Designing a minibinder for a bacterial DUF370 protein

The site on this bacterial DUF370 domain-containing protein poses a mixed chemical problem. Greasy side chains lie among charged and polar groups, spread over strands, helices and loops. A binder has to displace water from this surface while making up for the hydrogen bonds that the water supplied.

The target sequence is: MYLHLGQDTVVRTGDVVGIFDLENSSVSKITKEFLAKSEKGGRVVNVSYELPKSFVICVEGQKSTVYITQISSTTLKKRAGFIDGISNV

The starting minibinder, 84 residues long, is: DERNGGLTVVLEVVNGNEFLVVQSPKNLIIFNISAFPSAEFREKFRAIGRKAIKAVRETPDGSKISKATLKDVLDTFIEFFEAQ

In silico complex, binder last:
């Protein structure tokens, strides 16, 4: 099963470790440092250059990737379907 | 800014994957615990998740605890993830 993160970017839902909101200004210092370190380390994929609304951490084997997307965490949860079940309205 | 204290923290199993879902009126954080890289990390994060669930349930002043709980869960995940 795949999760569409915007543009041409899709990931396997089984590789998704977490979906995190970026729209709230309460993003912690630890989180900001994580994102900066990940970008410096070449682990960040900017799905688009529109205003970021969420980031998604994926792990495939030993490799982690951070996807920064313009799609909100709430929308991504609905698309994923695996959290709310397939018949959720 | 909602201040309704509506933080929900649940552990769910969906299609064989264990999730910790942290939700407020304005924020949603989903962790796929089954995709975490080690058994030790998965168990440590479950324990933190259970403490957060208990704290939300048992706190009469939910708005203050709810905001701190959300931040603590996220920060704890990031710290454990980077330690891997």

At the outset, the binder's fourth strand pairs with the target's backbone at Val17 and Ile19, while its second helix lies against the target's Phe20, Phe34 and Ile57. Each step alters the running best and is compared with it. Every structure here is predicted, and every verdict on binding is computed from those structures rather than measured.

What does Ser63Leu do at a position in the second helix that has no stable contact with the target? The predicted effect is large and positive, and this variant becomes the running best. Leucine makes no lasting contact either, but the binder shifts, bringing its Val10 against the target's Val89 and moving its Val14 from the target's Phe82 to Gly85 and Ile86. Leucine favors helices more than serine does, so it may act through the binder's own fold.

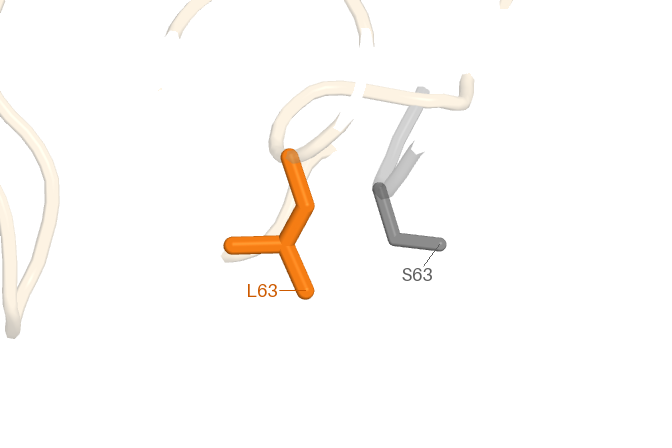
Ser63Leu is shown with the old binder laid onto the new pose, the old side chain gray and the new one orange; target residues, blue in close-ups, are too distant to appear. Dashes in these pictures mark polar contacts in a single prediction; the text follows the consensus of the predictions, so the two can differ.

What about Phe36Val + Ile78Leu, which alters a loop residue resting on the target's Val17 and a helix residue against its Phe34 and Lys37? Together they have a positive predicted effect, and both are carried forward. The valine only grazes Val17, while the leucine keeps both of isoleucine's partners. The fit may be easier, but neither change can be credited alone.

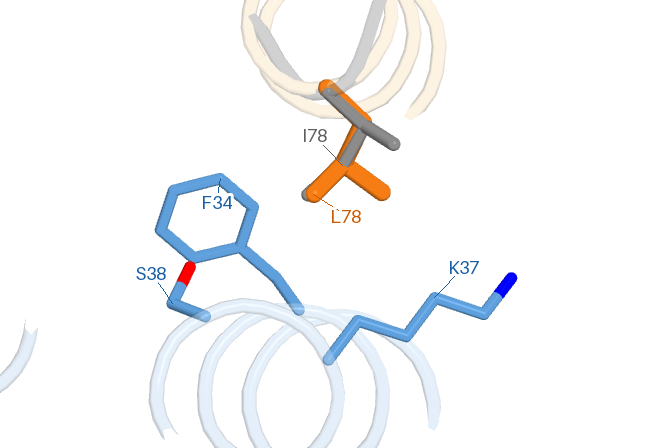
Ile78Leu is shown beside the target's Phe34, Lys37 and Ser38.

The binder's first residue hydrogen-bonds to the target's Asn88, so how does Asp1Arg fare? The predicted effect is strongly negative. Arginine finds no steady partner, and a backbone bond between binder Leu28 and target Asp21 also disappears. A long cation is probably a poor substitute for a short hydrogen-bond acceptor.

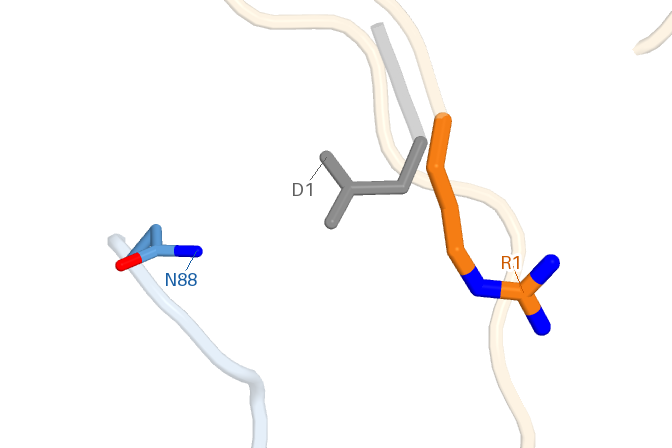
Asp1Arg is shown with the target's Asn88.

What follows from Phe19Gly, which removes a third-strand ring lying against the target's Phe82 and Ile83? The change has a negative predicted effect. Glycine makes only faint contact with the target's Ile86. Losing the nonpolar surface is a likely cause, and glycine's flexibility may also loosen the strand.

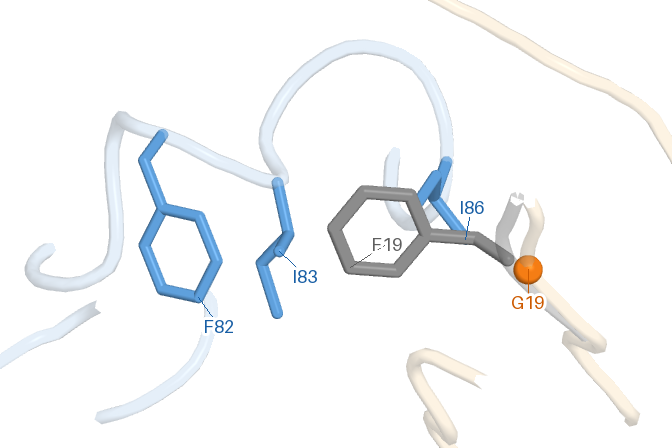
Phe19Gly appears with the target's Phe82, Ile83 and Ile86.

Does Glu12Val matter, given that this second-strand glutamate only brushes the target's Ile86? It does, and the predicted effect is negative. Valine touches Ile86 just as lightly, while the binder's Val10 loses its contact there. The contacts at position 12 itself do not explain the result.

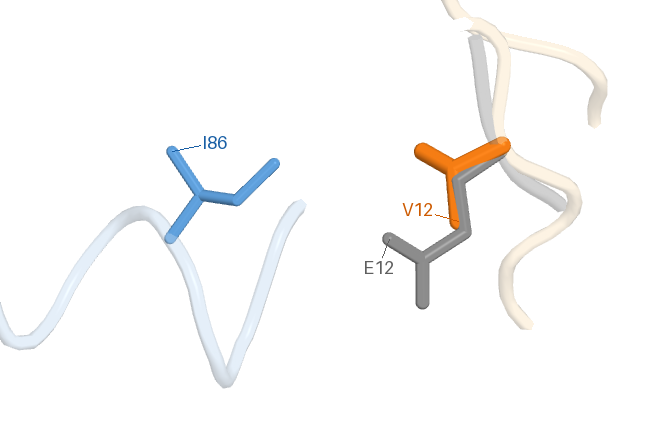
Glu12Val is shown near the target's Ile86.

What happens with Asp1Glu, which lengthens the side chain bonded to the target's Asn88 but keeps its charge? The predicted effect is negative. Glutamate, like arginine, holds no stable contact, which suggests that aspartate's reach matters and that negative charge alone is insufficient.

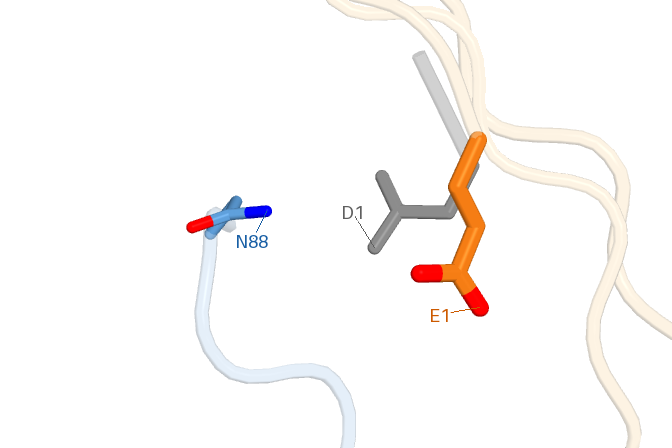
Asp1Glu appears alongside the target's Asn88.

How does Leu78Arg play out where leucine meets the target's Phe34 and Lys37? Its predicted effect comes out negative. Arginine retains both contacts but puts a positive charge close to that lysine, so repulsion is a plausible cause. The binder's Phe81 also loses its hold on the target's Phe34.

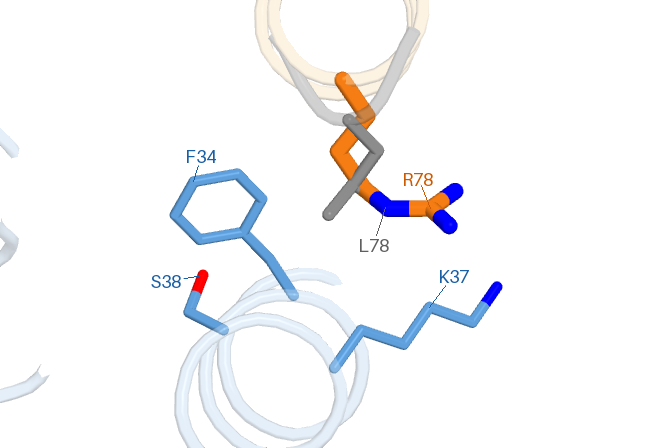
Leu78Arg is shown with the target's Phe34, Lys37 and Ser38.

The binder's terminal glutamine hydrogen-bonds to the target's Ser64 and the backbone of its Gln62. What does Gln84Tyr bring? A negative predicted effect. Tyrosine makes neither bond and merely skims the target's Arg43 and Gln62. Its rigid ring probably cannot place a polar group where the amide sat.

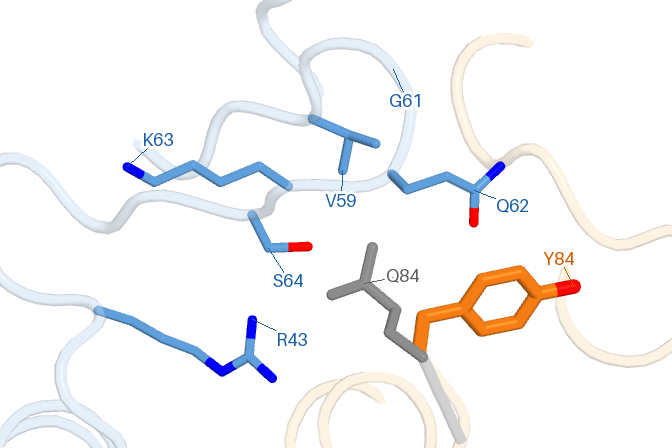
Gln84Tyr is shown among target residues including Arg43, Gln62 and Ser64.

And if Gln84Val replaces the same hydrogen-bonding amide with a small branched group? Here too the predicted effect is negative. Valine rests against the target's Gln62, but its side chain cannot form hydrogen bonds. With both a large and a small replacement falling short, the missing bonds are the likely common cause.

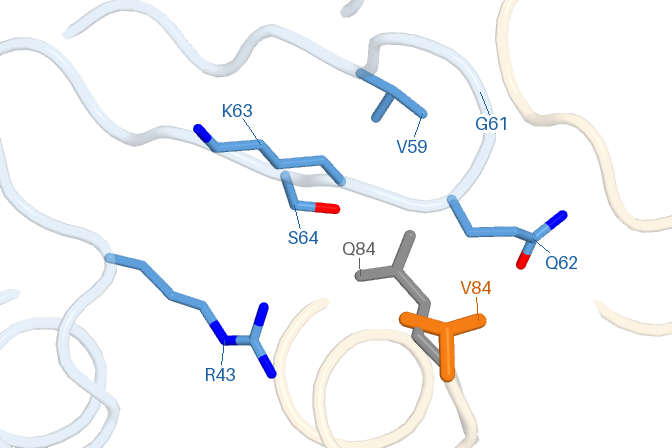
Gln84Val appears with target residues including Val59, Gln62 and Ser64.

What comes of Leu74Arg, at a helix position surrounded by the target's Phe20, Thr31, Phe34 and Phe55? The predicted effect is large and negative. Of those partners arginine keeps only Phe20, and the binder shifts on the target. This largely aromatic pocket presumably offers little to compensate for burying a charge.

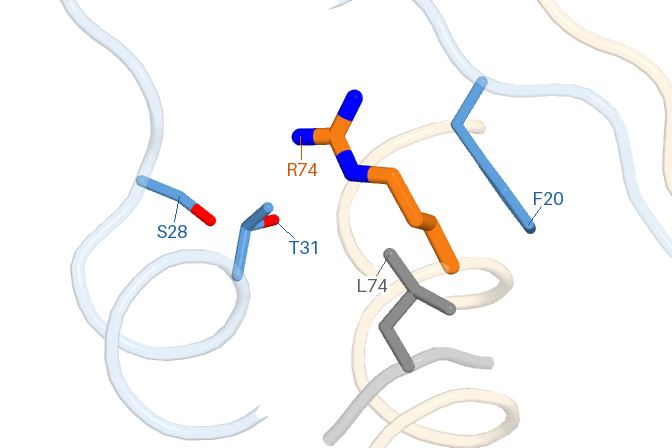
Leu74Arg is shown with the target's Phe20, Ser28 and Thr31, with the old binder laid onto the new pose.

Farther along the helix, binder Phe81 touches the target's Phe34, Arg43, Ile57, Ser64 and Val66, and its backbone bonds to Arg43. How does Phe81Pro fare? The predicted effect is sharply negative. Only a glancing contact with the target's Gln62 is left at this position. Proline removes the ring and, lacking a backbone amide hydrogen, may also distort the helix.

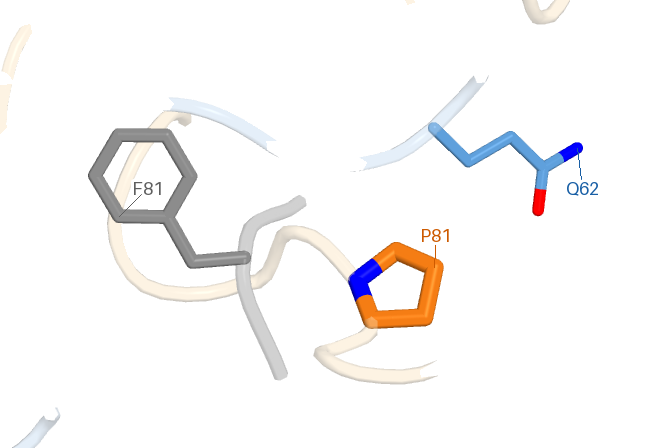
Phe81Pro is shown near the target's Gln62, with the old binder laid onto the new pose.

What of Phe31Tyr + Phe81Ser, which replaces that same helix ring and adds a hydroxyl to a fourth-strand ring touching the target's Val17? For the pair, the predicted effect is negative. Tyrosine stays on Val17, while serine touches the target's Arg43 and hydrogen-bonds to its Ser64. The new bond probably cannot repay the lost nonpolar packing, though the two changes are not tested separately.

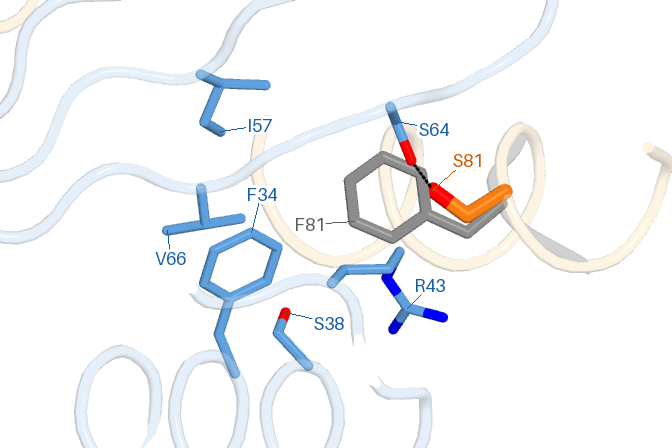
Phe81Ser appears with target residues including Phe34, Arg43, Ile57 and Ser64.

Where does Asn27Lys lead, when this fourth-strand asparagine only lightly touches the target's Asn24 and Val27? It leads to a negative predicted effect. Lysine just reaches the target's Asp21, and the binder's Lys67 and Leu70 both come away from target Val27. The longer side chain may disturb how the helix sits.

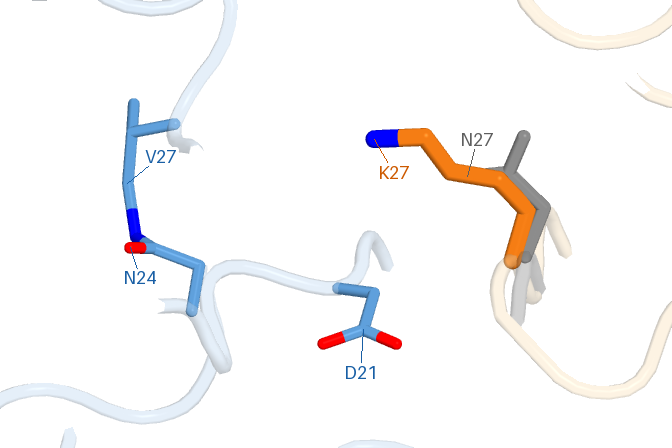
Asn27Lys is shown with the target's Asp21, Asn24 and Val27.

What does Gln23Lys do in the third strand, where glutamine hydrogen-bonds to the target's Lys77? The predicted effect is about neutral, and the running best stands. The new lysine bonds to the backbone of target Asn88 instead. Elsewhere, binder Glu12 gains a bond to target Ser87, while binder Leu28 loses its backbone bond to target Asp21. Such gains and losses may roughly cancel.

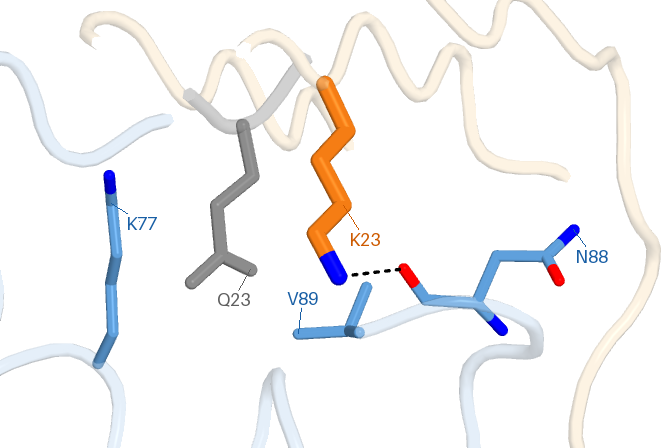
Gln23Lys appears beside the target's Lys77, Asn88 and Val89.

How does Leu78Glu compare with the leucine lying against the target's Phe34 and Lys37? Its predicted effect is essentially neutral, so leucine stays. Glutamate keeps both contacts and forms a salt bridge with the lysine. Any benefit may be offset by the cost of stripping water from the acid, or by binder Phe81 losing contact with target Val66.

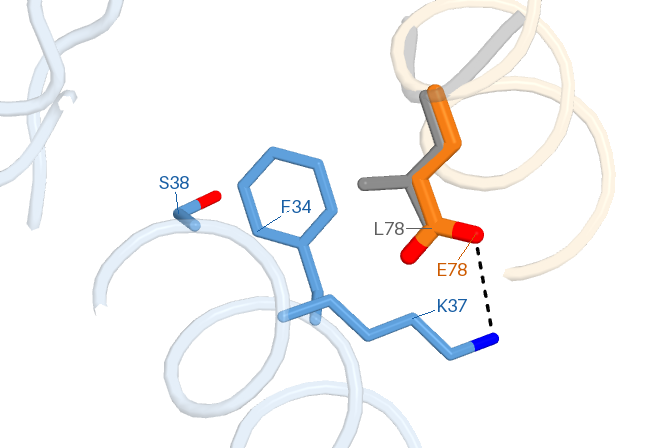
Leu78Glu is shown with the target's Phe34, Lys37 and Ser38.

Binder Gln23 bonds to the target's Lys77, while binder Leu28 lies against the target's Ser73 and Lys77 and pairs with the backbone of its Asp21. What results from Gln23Asp + Leu28Val? The combined predicted effect is negative. Aspartate forms a salt bridge with Lys77, but valine makes only light contacts and loses the backbone bond. Looser strand pairing may outweigh the added attraction, although neither change is isolated.

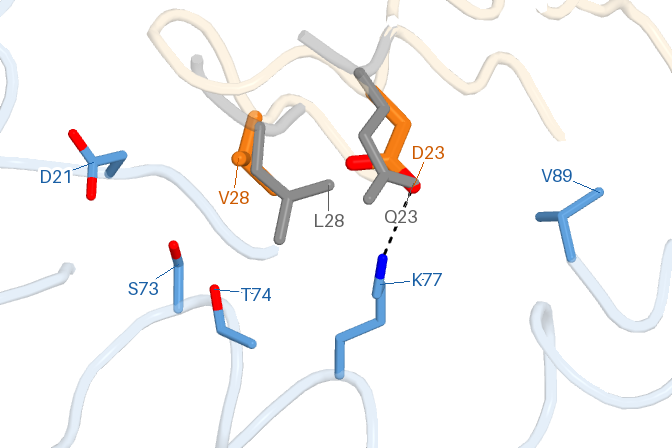
Gln23Asp + Leu28Val is shown with target residues including Asp21, Ser73 and Lys77.

What happens when Phe31Val removes the fourth-strand ring that rests on the target's Val17? The predicted effect is positive, and the change joins the running best. Valine itself scarcely touches the target's Val17 and Gly18, but binder Ile30 now meets target Ile19, binder Val36 meets target Val17, and binder Phe77 meets target Phe20. A smaller residue well suited to strands may let its neighbors settle closer.

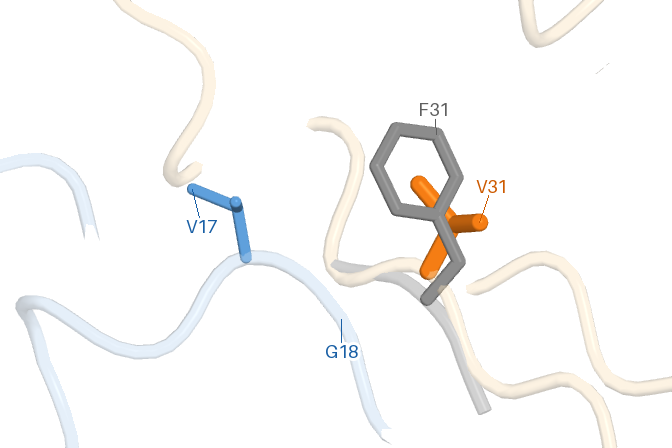
Phe31Val appears with the target's Val17 and Gly18.

On this new background, what does Leu78Ser do to a position touching the target's Phe34 and Lys37? The predicted effect is close to neutral, and the change is not kept. Serine retains only Lys37, while the binder's Phe77 picks up Phe34, perhaps making up the difference.

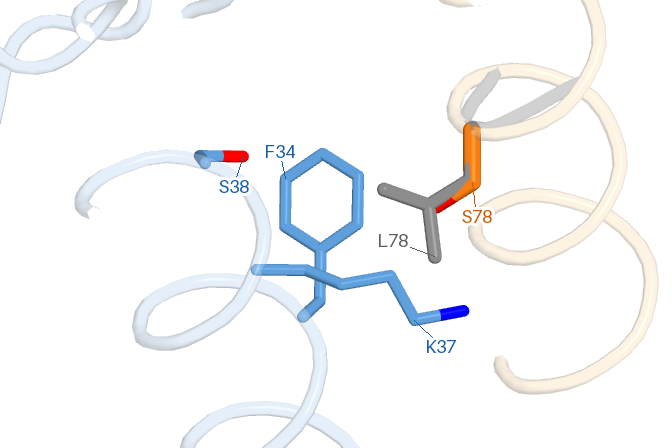
Leu78Ser is shown beside the target's Phe34, Lys37 and Ser38.

And Leu78Val, which puts a shorter nonpolar side chain where leucine touches those same two target residues? Again the predicted effect is about neutral, leaving the running best as it is. Valine reaches both Phe34 and Lys37, so leucine's extra length appears unnecessary.

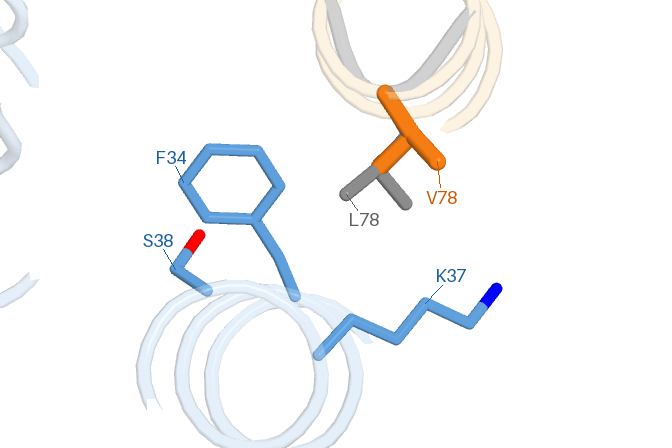
Leu78Val appears with the target's Phe34, Lys37 and Ser38.

The best design overall carries Phe31Val + Phe36Val + Ser63Leu + Ile78Leu. Relative to the start, the predicted effect is large and positive, and the interface is modelled with confidence.

Its sequence is: DERNGGLTVVLEVVNGNEFLVVQSPKNLIIVNISAVPSAEFREKFRAIGRKAIKAVRETPDGLKISKATLKDVLDTFLEFFEAQ

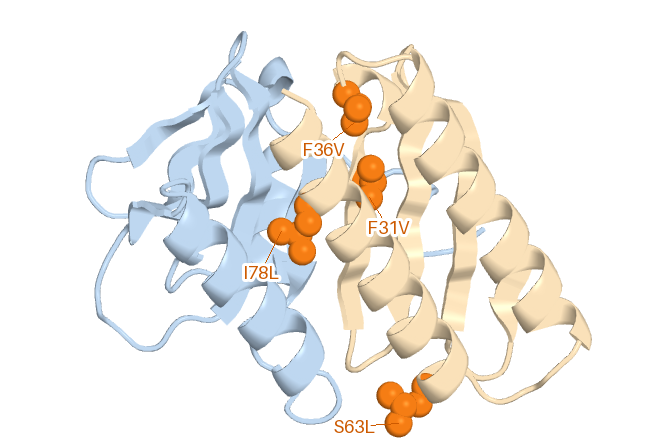
The whole final complex is shown with the target pale blue, the binder pale orange and the side chains that differ from the start as orange spheres.

The predictions favor a binder that combines strand pairing with a nonpolar helix face. Binder Leu28, Ile30 and Asn32 make backbone bonds to the target's Asp21, Ile19 and Val17, and valine suits binder position 31 better than phenylalanine. On the helix, Leu74, Phe77 and Phe81 cover the target's patch around Phe20, Phe34 and Ile57, while the binder's Phe19 supplies a ring against target Phe82. Leucine is favored over serine at binder position 63, apparently for indirect reasons.

Around that core, the predictions favor polar side chains of the right reach, namely the binder's Asp1, Asn27 and Gln84, and they prefer glutamate to valine at its position 12. Binder position 78 accepts leucine, valine, serine or glutamate about equally. The things to avoid in the binder are arginine there beside the target's Lys37, a buried charge at 74, the loss of the rings at 19 and 81, and changes that loosen the paired strand.